Substitutions in a nanobody against a bacterial PDZ domain

The target is a PDZ domain-containing protein from Gammaproteobacteria: PRENPVVSALGLQLSGVTAELRQRYRLRDDARGVIVTQVDPNSRAAERRVQAGDVILEVQNEAVNSPAEVTRRIDALKAEGRN

The starting nanobody, numbered sequentially like the target: QVQLVESGGGLVQAGGSLRLSCAASGRTSRIRAMGWFRQAQGKEREFVATIILIFGFIYYTNSVKGRFTISRDDATNTVYLQMNSLKPEDTAIYYCAAEGSRYYGSRMSISDVDYWGQGTQVTVSS

Folding the sequences together gives this model.
């Protein structure tokens, strides 16, 4: 199986934050970044208590604004042999 | 209902090392970040280091980069701060902090900290 789907790499389904999602998840009015919309219950993310509605602002001190940016930075961390 | 207990502070000569520990107990499943702040006599409490649990993201204030290392033991809910090459200006009360914020990827601010430890004194003599 490939690790192309955003969820499969981390056990997460991700989306860019939109006005609709700010309302749906009751985020602060100026929230930006990437919101977790689902968590695979068998994933490391679930073990670490990540929940739908959590918002990722940065990876490695760099702002992220799309799920692709999150995936890319996580893949770079894996390529470094880190976790 | 999270309790944080620090240990490992003390008196050390400049250039020396100390390792701080912070054990979390209680309803720790709500914790999303843990870290350290410090407060020198007569100054505001300032950020030192944090570990964001989702991907193990780690942030340091600039004055401690390369000298301090934060780490975590998930099995014991304990966070450590290894402090090397200590300087007199590192003298402060060091506080463990925990945050249940749903917004990941920034360093903690004091206003976002949900739980504080009692603090442990670190004194670095010249």
């Amino acid at each position: 199986p490939r690790e192309n789907p955003v969820v499969s790499a981390l056990g997460l389904q991700l989306s860019g934050v939109t006005a609709e999602l700010r309302q749906r998840y009751r985020l602060r009015d100026d929230a930006r970044g990437v919101i977790v919309t689902q968590v695979d219950p068998n994933s490391r993310a679930a073990e670490r208590r990540v929940q739908a509605g959590d918002v990722i602002l940065e990876v490695q001190n760099e702002a992220v604004n799309s799920p692709a940016e999150v995936t890319r930075r996580i893949d770079a961390l894996k390529a470094e042999g880190r976790n | 209902q999270v309790q944080l207990v620090e240990s490992g502070g003390g008196l050390v000569q400049a250039g020396g090392s100390l390792r701080l520990s912070c054990a979390a107990s209680g309803r720790t499943s709500r914790i999303r970040a843990m870290g350290w702040f410090r407060q020198a006599q007569g100054k505001e409490r300032e950020f030192v280091a944090t570990i964001i649990l989702i991907f193990g993201f780690i942030y340091y204030t600039n004055s401690v980069k390369g000298r301090f290392t934060i780490s975590r033991d998930d099995a014991t809910n304990t966070v450590y701060l290894q402090m090397n090459s200590l300087k007199p200006e590192d003298t402060a009360i060091y506080y463990c902090a925990a945050e249940g914020s749903r917004y990941y990827g920034s360093r903690m601010s004091i206003s976002d900290v949900d739980y504080w430890g009692q603090g442990t004194q670190v004194t670095v003599s010249s």

All structures and effects below are computed predictions, and real binding may differ.

Q: Binder I54 (CDR2) rests against target V50 and I56. Y103 (CDR3) lies against target R28, V55 and L57 and hydrogen-bonds to the R28 backbone. If we make I54W/Y103D, do we lose affinity?

A: Yes, predicted affinity falls sharply, and no reliable complex emerges. Tryptophan may be too bulky, or aspartate too small and charged for a partly hydrophobic site.

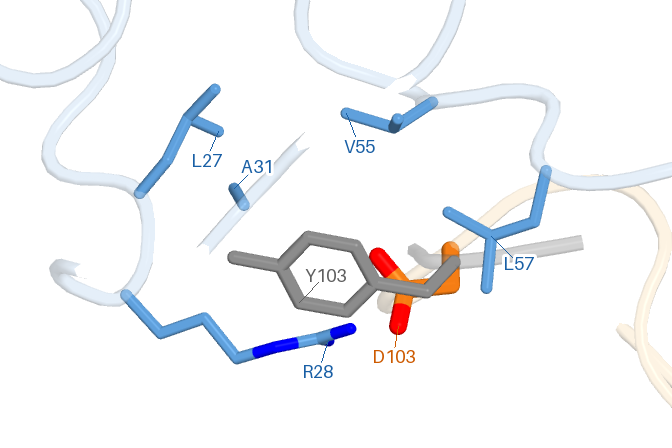
Y103D overlaid on the earlier pose near target R28, V55 and L57, with the old side chain gray, the new orange and the target blue. In every panel, a dashed line is a polar contact in that particular model; a bond that most other predictions lack is treated as absent in the text.

Q: In CDR3, R102 hydrogen-bonds to the backbone of target Y25 and G53, and Y104 to target D54. Their main chains pair with target V55 and, for Y104, L57. Say whether R102Y/Y104R raises binding.

A: It doesn't; predicted binding drops steeply, leaving the placement uncertain. The swap preserves charge, suggesting that where each side chain sits matters.

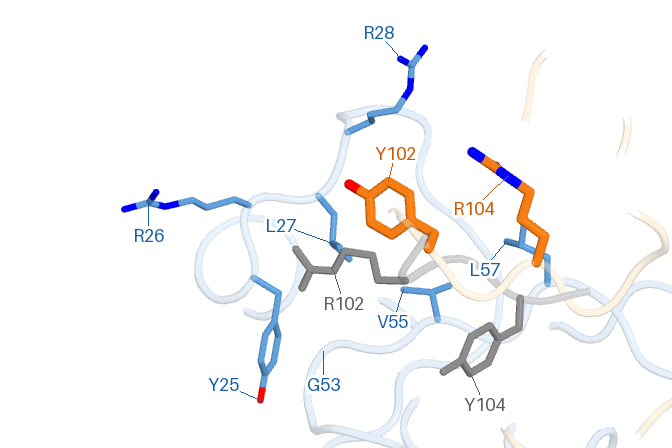
R102Y/Y104R beside target Y25, G53, V55 and L57.

Q: Binder A33 (CDR1) and G56 (CDR2) make no lasting target contact. Tell me whether A33T/G56D affects binding.

A: It seems to: predicted binding improves, and this variant becomes the incumbent, the best so far. D56 forms a salt bridge with target R48, T33 stays clear, and binder S29 leaves target R49. The charge pair is a plausible cause, though T33 could act indirectly.

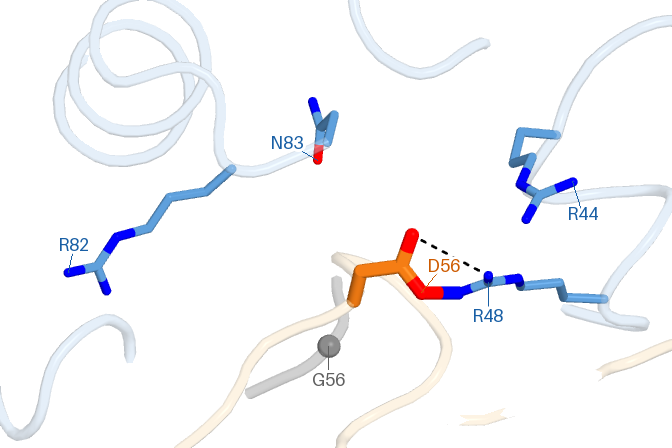
G56D near target R44 and R48.

Q: Binder R32 (CDR1) forms a salt bridge with target D54 and a hydrogen bond to the target R49 backbone. Y104 also touches and hydrogen-bonds to D54. Can I order R32Y/Y104L without worrying about losing binding?

A: No, binding is predicted to drop. Y32 hydrogen-bonds to both partners but lacks charge, while L104 keeps only its main-chain pairing. Weaker engagement of D54 probably accounts for the loss.

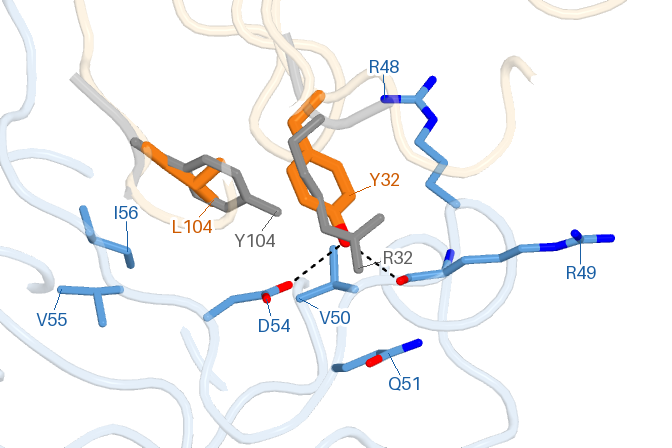
R32Y/Y104L around target R49, V50 and D54.

Q: Binder R102 reaches the backbone of target Y25 and G53, while Y103 covers target R28, V55 and L57. Is R102G/Y103L a gain, a loss or neutral for binding?

A: A large predicted loss, with no dependable docking. Glycine removes arginine's hydrogen-bond donors and leucine removes tyrosine's ring and hydroxyl; either could unseat CDR3.

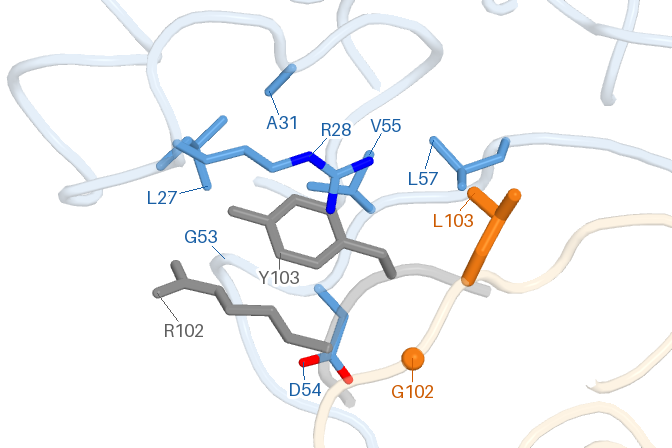
R102G/Y103L overlaid on the earlier pose near target R28, G53, V55 and L57.

Q: In CDR2, L53 touches target R48, and F55 sits against target L10, I56 and I74. True or false: L53R/F55E would cost the binder some binding.

A: False; predicted binding rises, giving a new incumbent. R53 hydrogen-bonds to the backbone of target R48 and R49, and E55 takes over the R48 salt bridge from D56. Binder F57 now reaches target I56, and binder I58 and S106 hydrogen-bond to target Q60. Together these apparently outweigh the lost hydrophobic contacts.

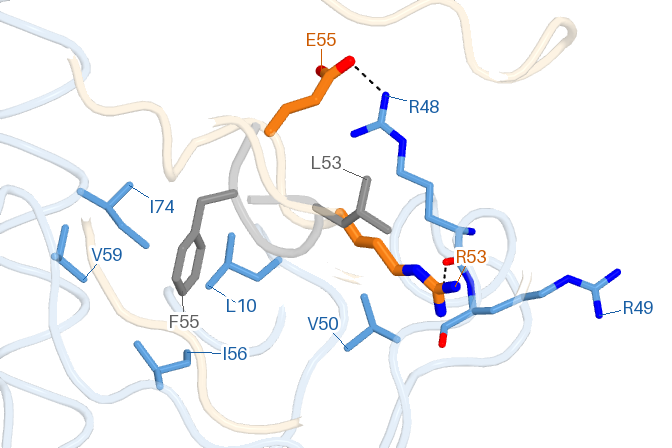
L53R/F55E with target L10, R48, R49, I56 and I74.

Q: Binder Y104 hydrogen-bonds to target D54, and S106 (CDR3) to target E58 and the backbone of Q60 and N61. If we make Y104F/S106T, do we lose affinity?

A: Yes, modelled affinity falls. F104 retains its main-chain pairing but cannot hydrogen-bond to D54, and T106 loses N61. Added nonpolar contact with target V55, I56 and V59 seems insufficient compensation.

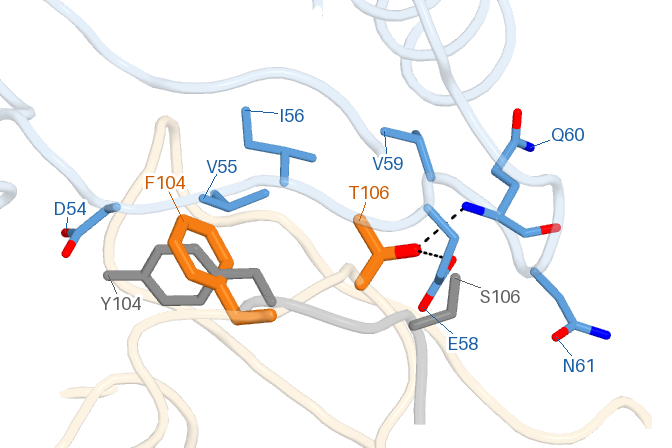
Y104F/S106T along target D54 through N61.

Q: Binder E55 pairs with target R48, and Y103 lies across target R28, V55 and L57. Say whether E55D/Y103E raises binding.

A: It doesn't; computed binding falls heavily, with no trustworthy arrangement. An acid at 103 may suit the hydrophobic V55 and L57 poorly despite nearby R28, though shortening residue 55 could contribute.

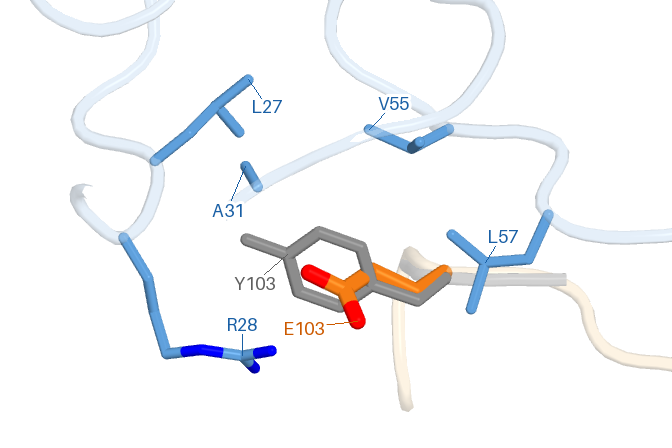
Y103E near target R28, V55 and L57.

Q: Binder R32 now hydrogen-bonds to target Q51 and pairs with D54, while G105 (CDR3) only grazes target L57 and E58. Tell me whether R32Y/G105T affects binding.

A: It seems to: predicted binding weakens. T105 settles against L57 and E58, but Y32 merely touches D54. Both R32Y variants lose the salt bridge and fare worse, suggesting that the charge matters.

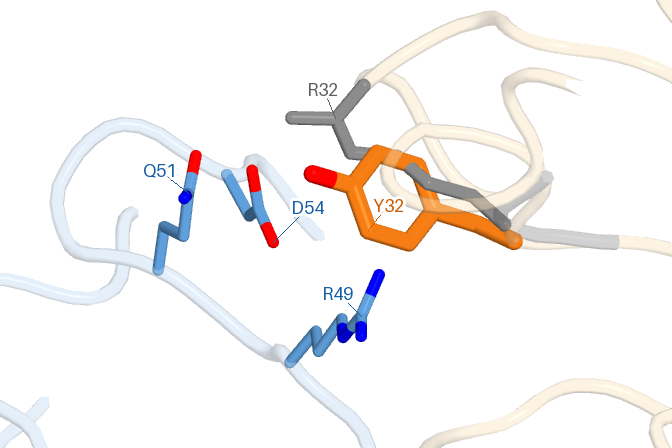
R32Y beside target R49, Q51 and D54.

Q: Binder R32 engages target Q51 and D54, and R102 the backbone of target Y25, R26 and G53. Can I order R32H/R102H without worrying about losing binding?

A: No, a large drop is expected, and the binder finds no convincing position. Histidine is shorter and mostly uncharged, so it probably cannot reproduce arginine's interactions.

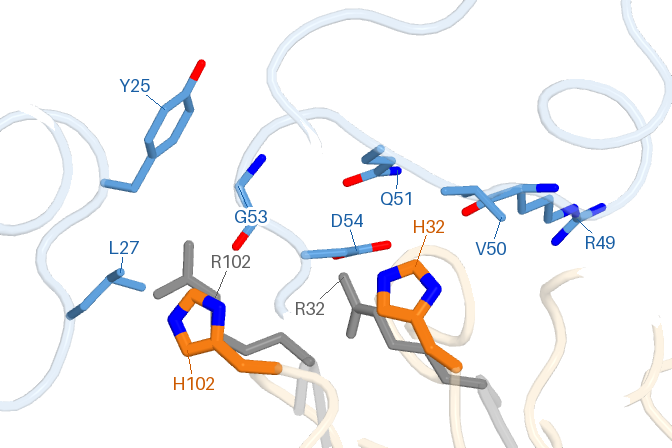
R32H/R102H near target Y25, Q51, G53 and D54.

Q: Binder Y103 hydrogen-bonds to the target R28 backbone, and Y104 to target D54. How would you label Y103F/Y104N for binding: gain, loss or neutral?

A: Loss, and a large one in the prediction; the complex is left uncertain. Position 103 loses its hydroxyl and 104 its ring and reach, and either might be responsible.

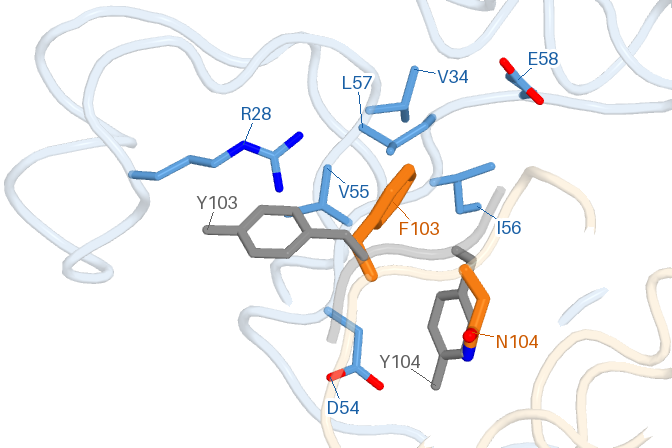
Y103F/Y104N overlaid on the earlier pose near target R28, D54, V55 and L57.

Q: Binder E55 forms a salt bridge with target R48, and Y59 (CDR2) leans on target Q60 and N61. True or false: E55L/Y59F would cost some binding.

A: True, predicted binding declines. L55 touches target L10 instead, F59 shifts to target V59 and Q60, and the hydrogen bonds from binder I58 and S106 to Q60 disappear. Hydrophobic contact seems a poor trade for these polar links.

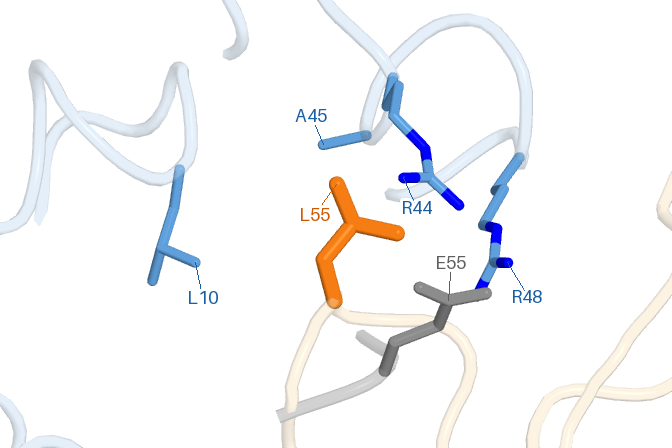
E55L near target L10, R44 and R48.

Q: Binder D56 now touches target I74, and G105 still only skims target L57 and E58. If we make D56G/G105R, do we lose affinity?

A: No, predicted affinity climbs greatly, and this becomes the incumbent. R105 lies along L57 and E58 and forms a salt bridge with E58, despite the like charge of nearby target R28. G56 just brushes target L77, and binder I54 gains target L12. The new bridge probably helps, as may removing an acid that had already lost its partner.

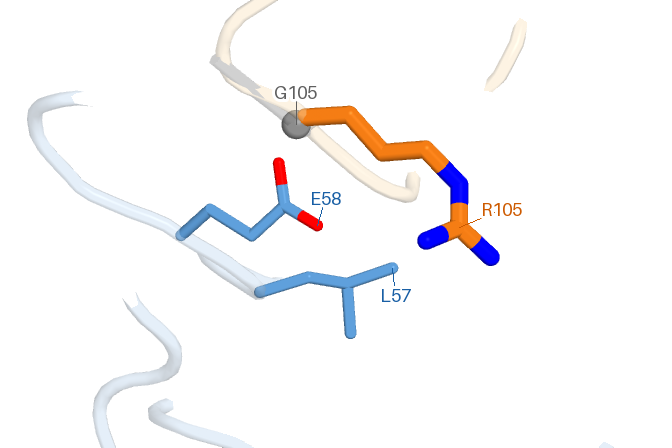
G105R beside target L57 and E58.

Q: Binder T28 (CDR1) scarcely meets target R49, and Y103 retains its hydrogen bond to the target R28 backbone. Say whether T28D/Y103W raises binding.

A: It doesn't; it lowers predicted binding. D28 finds no lasting partner. W103 spreads onto target L27 and A31 but loses the hydrogen bond, suggesting that extra surface cannot replace tyrosine's hydroxyl.

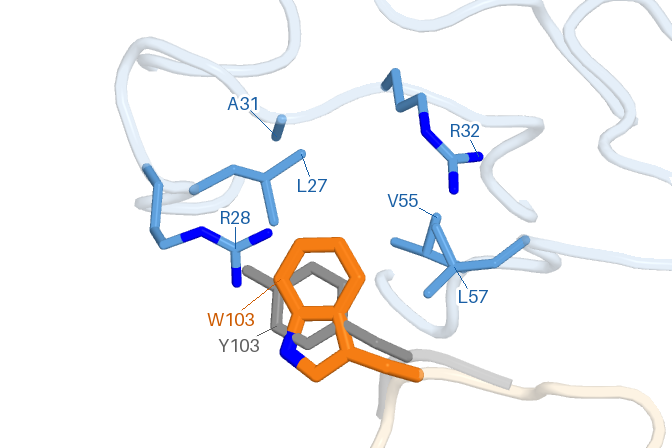
Y103W among target L27, R28, A31, V55 and L57.

Q: Binder F57 (CDR2) nestles against target I56, V59 and I74. R102 touches target L27 and hydrogen-bonds to the Y25 and R26 backbone. Tell me whether F57N/R102G affects binding.

A: It seems to: predicted binding weakens drastically, and no credible complex forms. The variant probably removes both a hydrophobic anchor and a polar one.

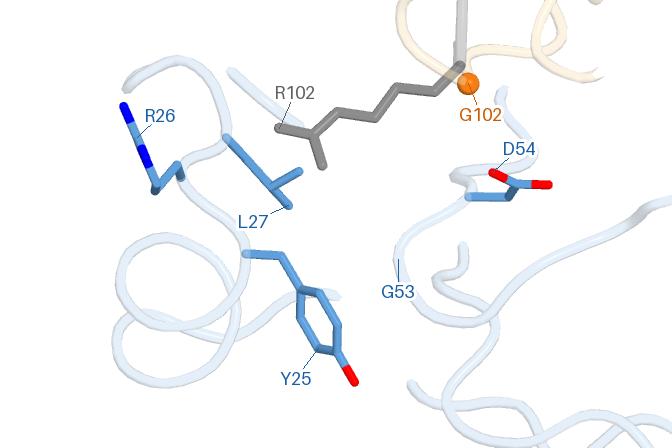
R102G near target Y25, R26 and L27.

Q: Binder R53 hydrogen-bonds to the backbone of target R48 and R49, close to the positive charge of R49. The main chain of I58 (CDR2) bonds to target Q60. Can I order R53N/I58L without worrying about losing binding?

A: Yes, predicted binding holds about steady, though the incumbent stays. N53 keeps the R48 bond and L58 the Q60 bond. Losing contact with R49 may be offset by relieving charge repulsion.

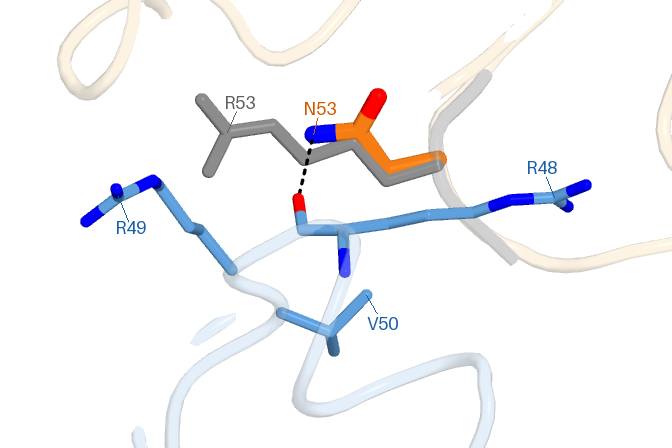
R53N beside target R48, R49 and V50.

The best design carries A33T/L53R/F55E/G105R, with position 56 back to glycine, and is predicted to bind far better than the start: QVQLVESGGGLVQAGGSLRLSCAASGRTSRIRTMGWFRQAQGKEREFVATIIRIEGFIYYTNSVKGRFTISRDDATNTVYLQMNSLKPEDTAIYYCAAEGSRYYRSRMSISDVDYWGQGTQVTVSS

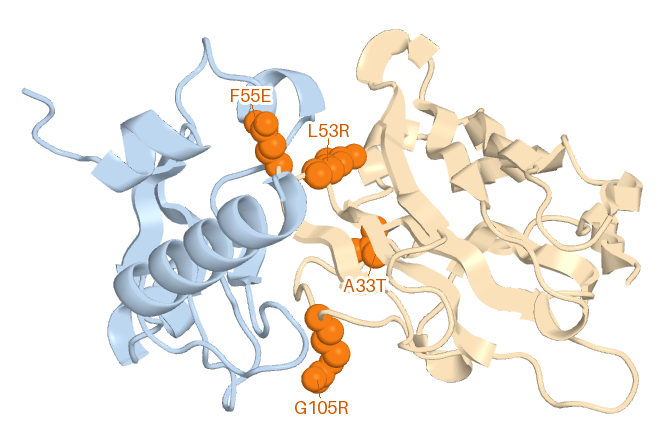
The final complex, target pale blue and binder pale orange, with side chains that differ from the start as orange spheres.

The predictions favor a CDR3 whose main chain pairs with target V55, L57 and E58. Its side chains are R102 for the target backbone at Y25 and R26, Y103 for the R28 backbone and the V55/L57 surface, Y104 for D54, R105 for E58, and S106 for Q60 and N61. Binder R32 adds a positive charge at target D54.

In CDR2, they favor hydrophobic I54 and F57 against target L12, V50, I56, V59 and I74, with Y59 beside target Q60 and N61. Position 53 takes a hydrogen-bond donor, arginine or asparagine, and position 55 a glutamate, which finally pairs with target R44 while framework D74 pairs with target R48.

They disfavor replacing R102, putting acids at 103, removing the charge at 32 or 55, and giving up either CDR3 tyrosine's hydrogen bond for more nonpolar contact. Every variant changes two residues, so these individual preferences remain inferences.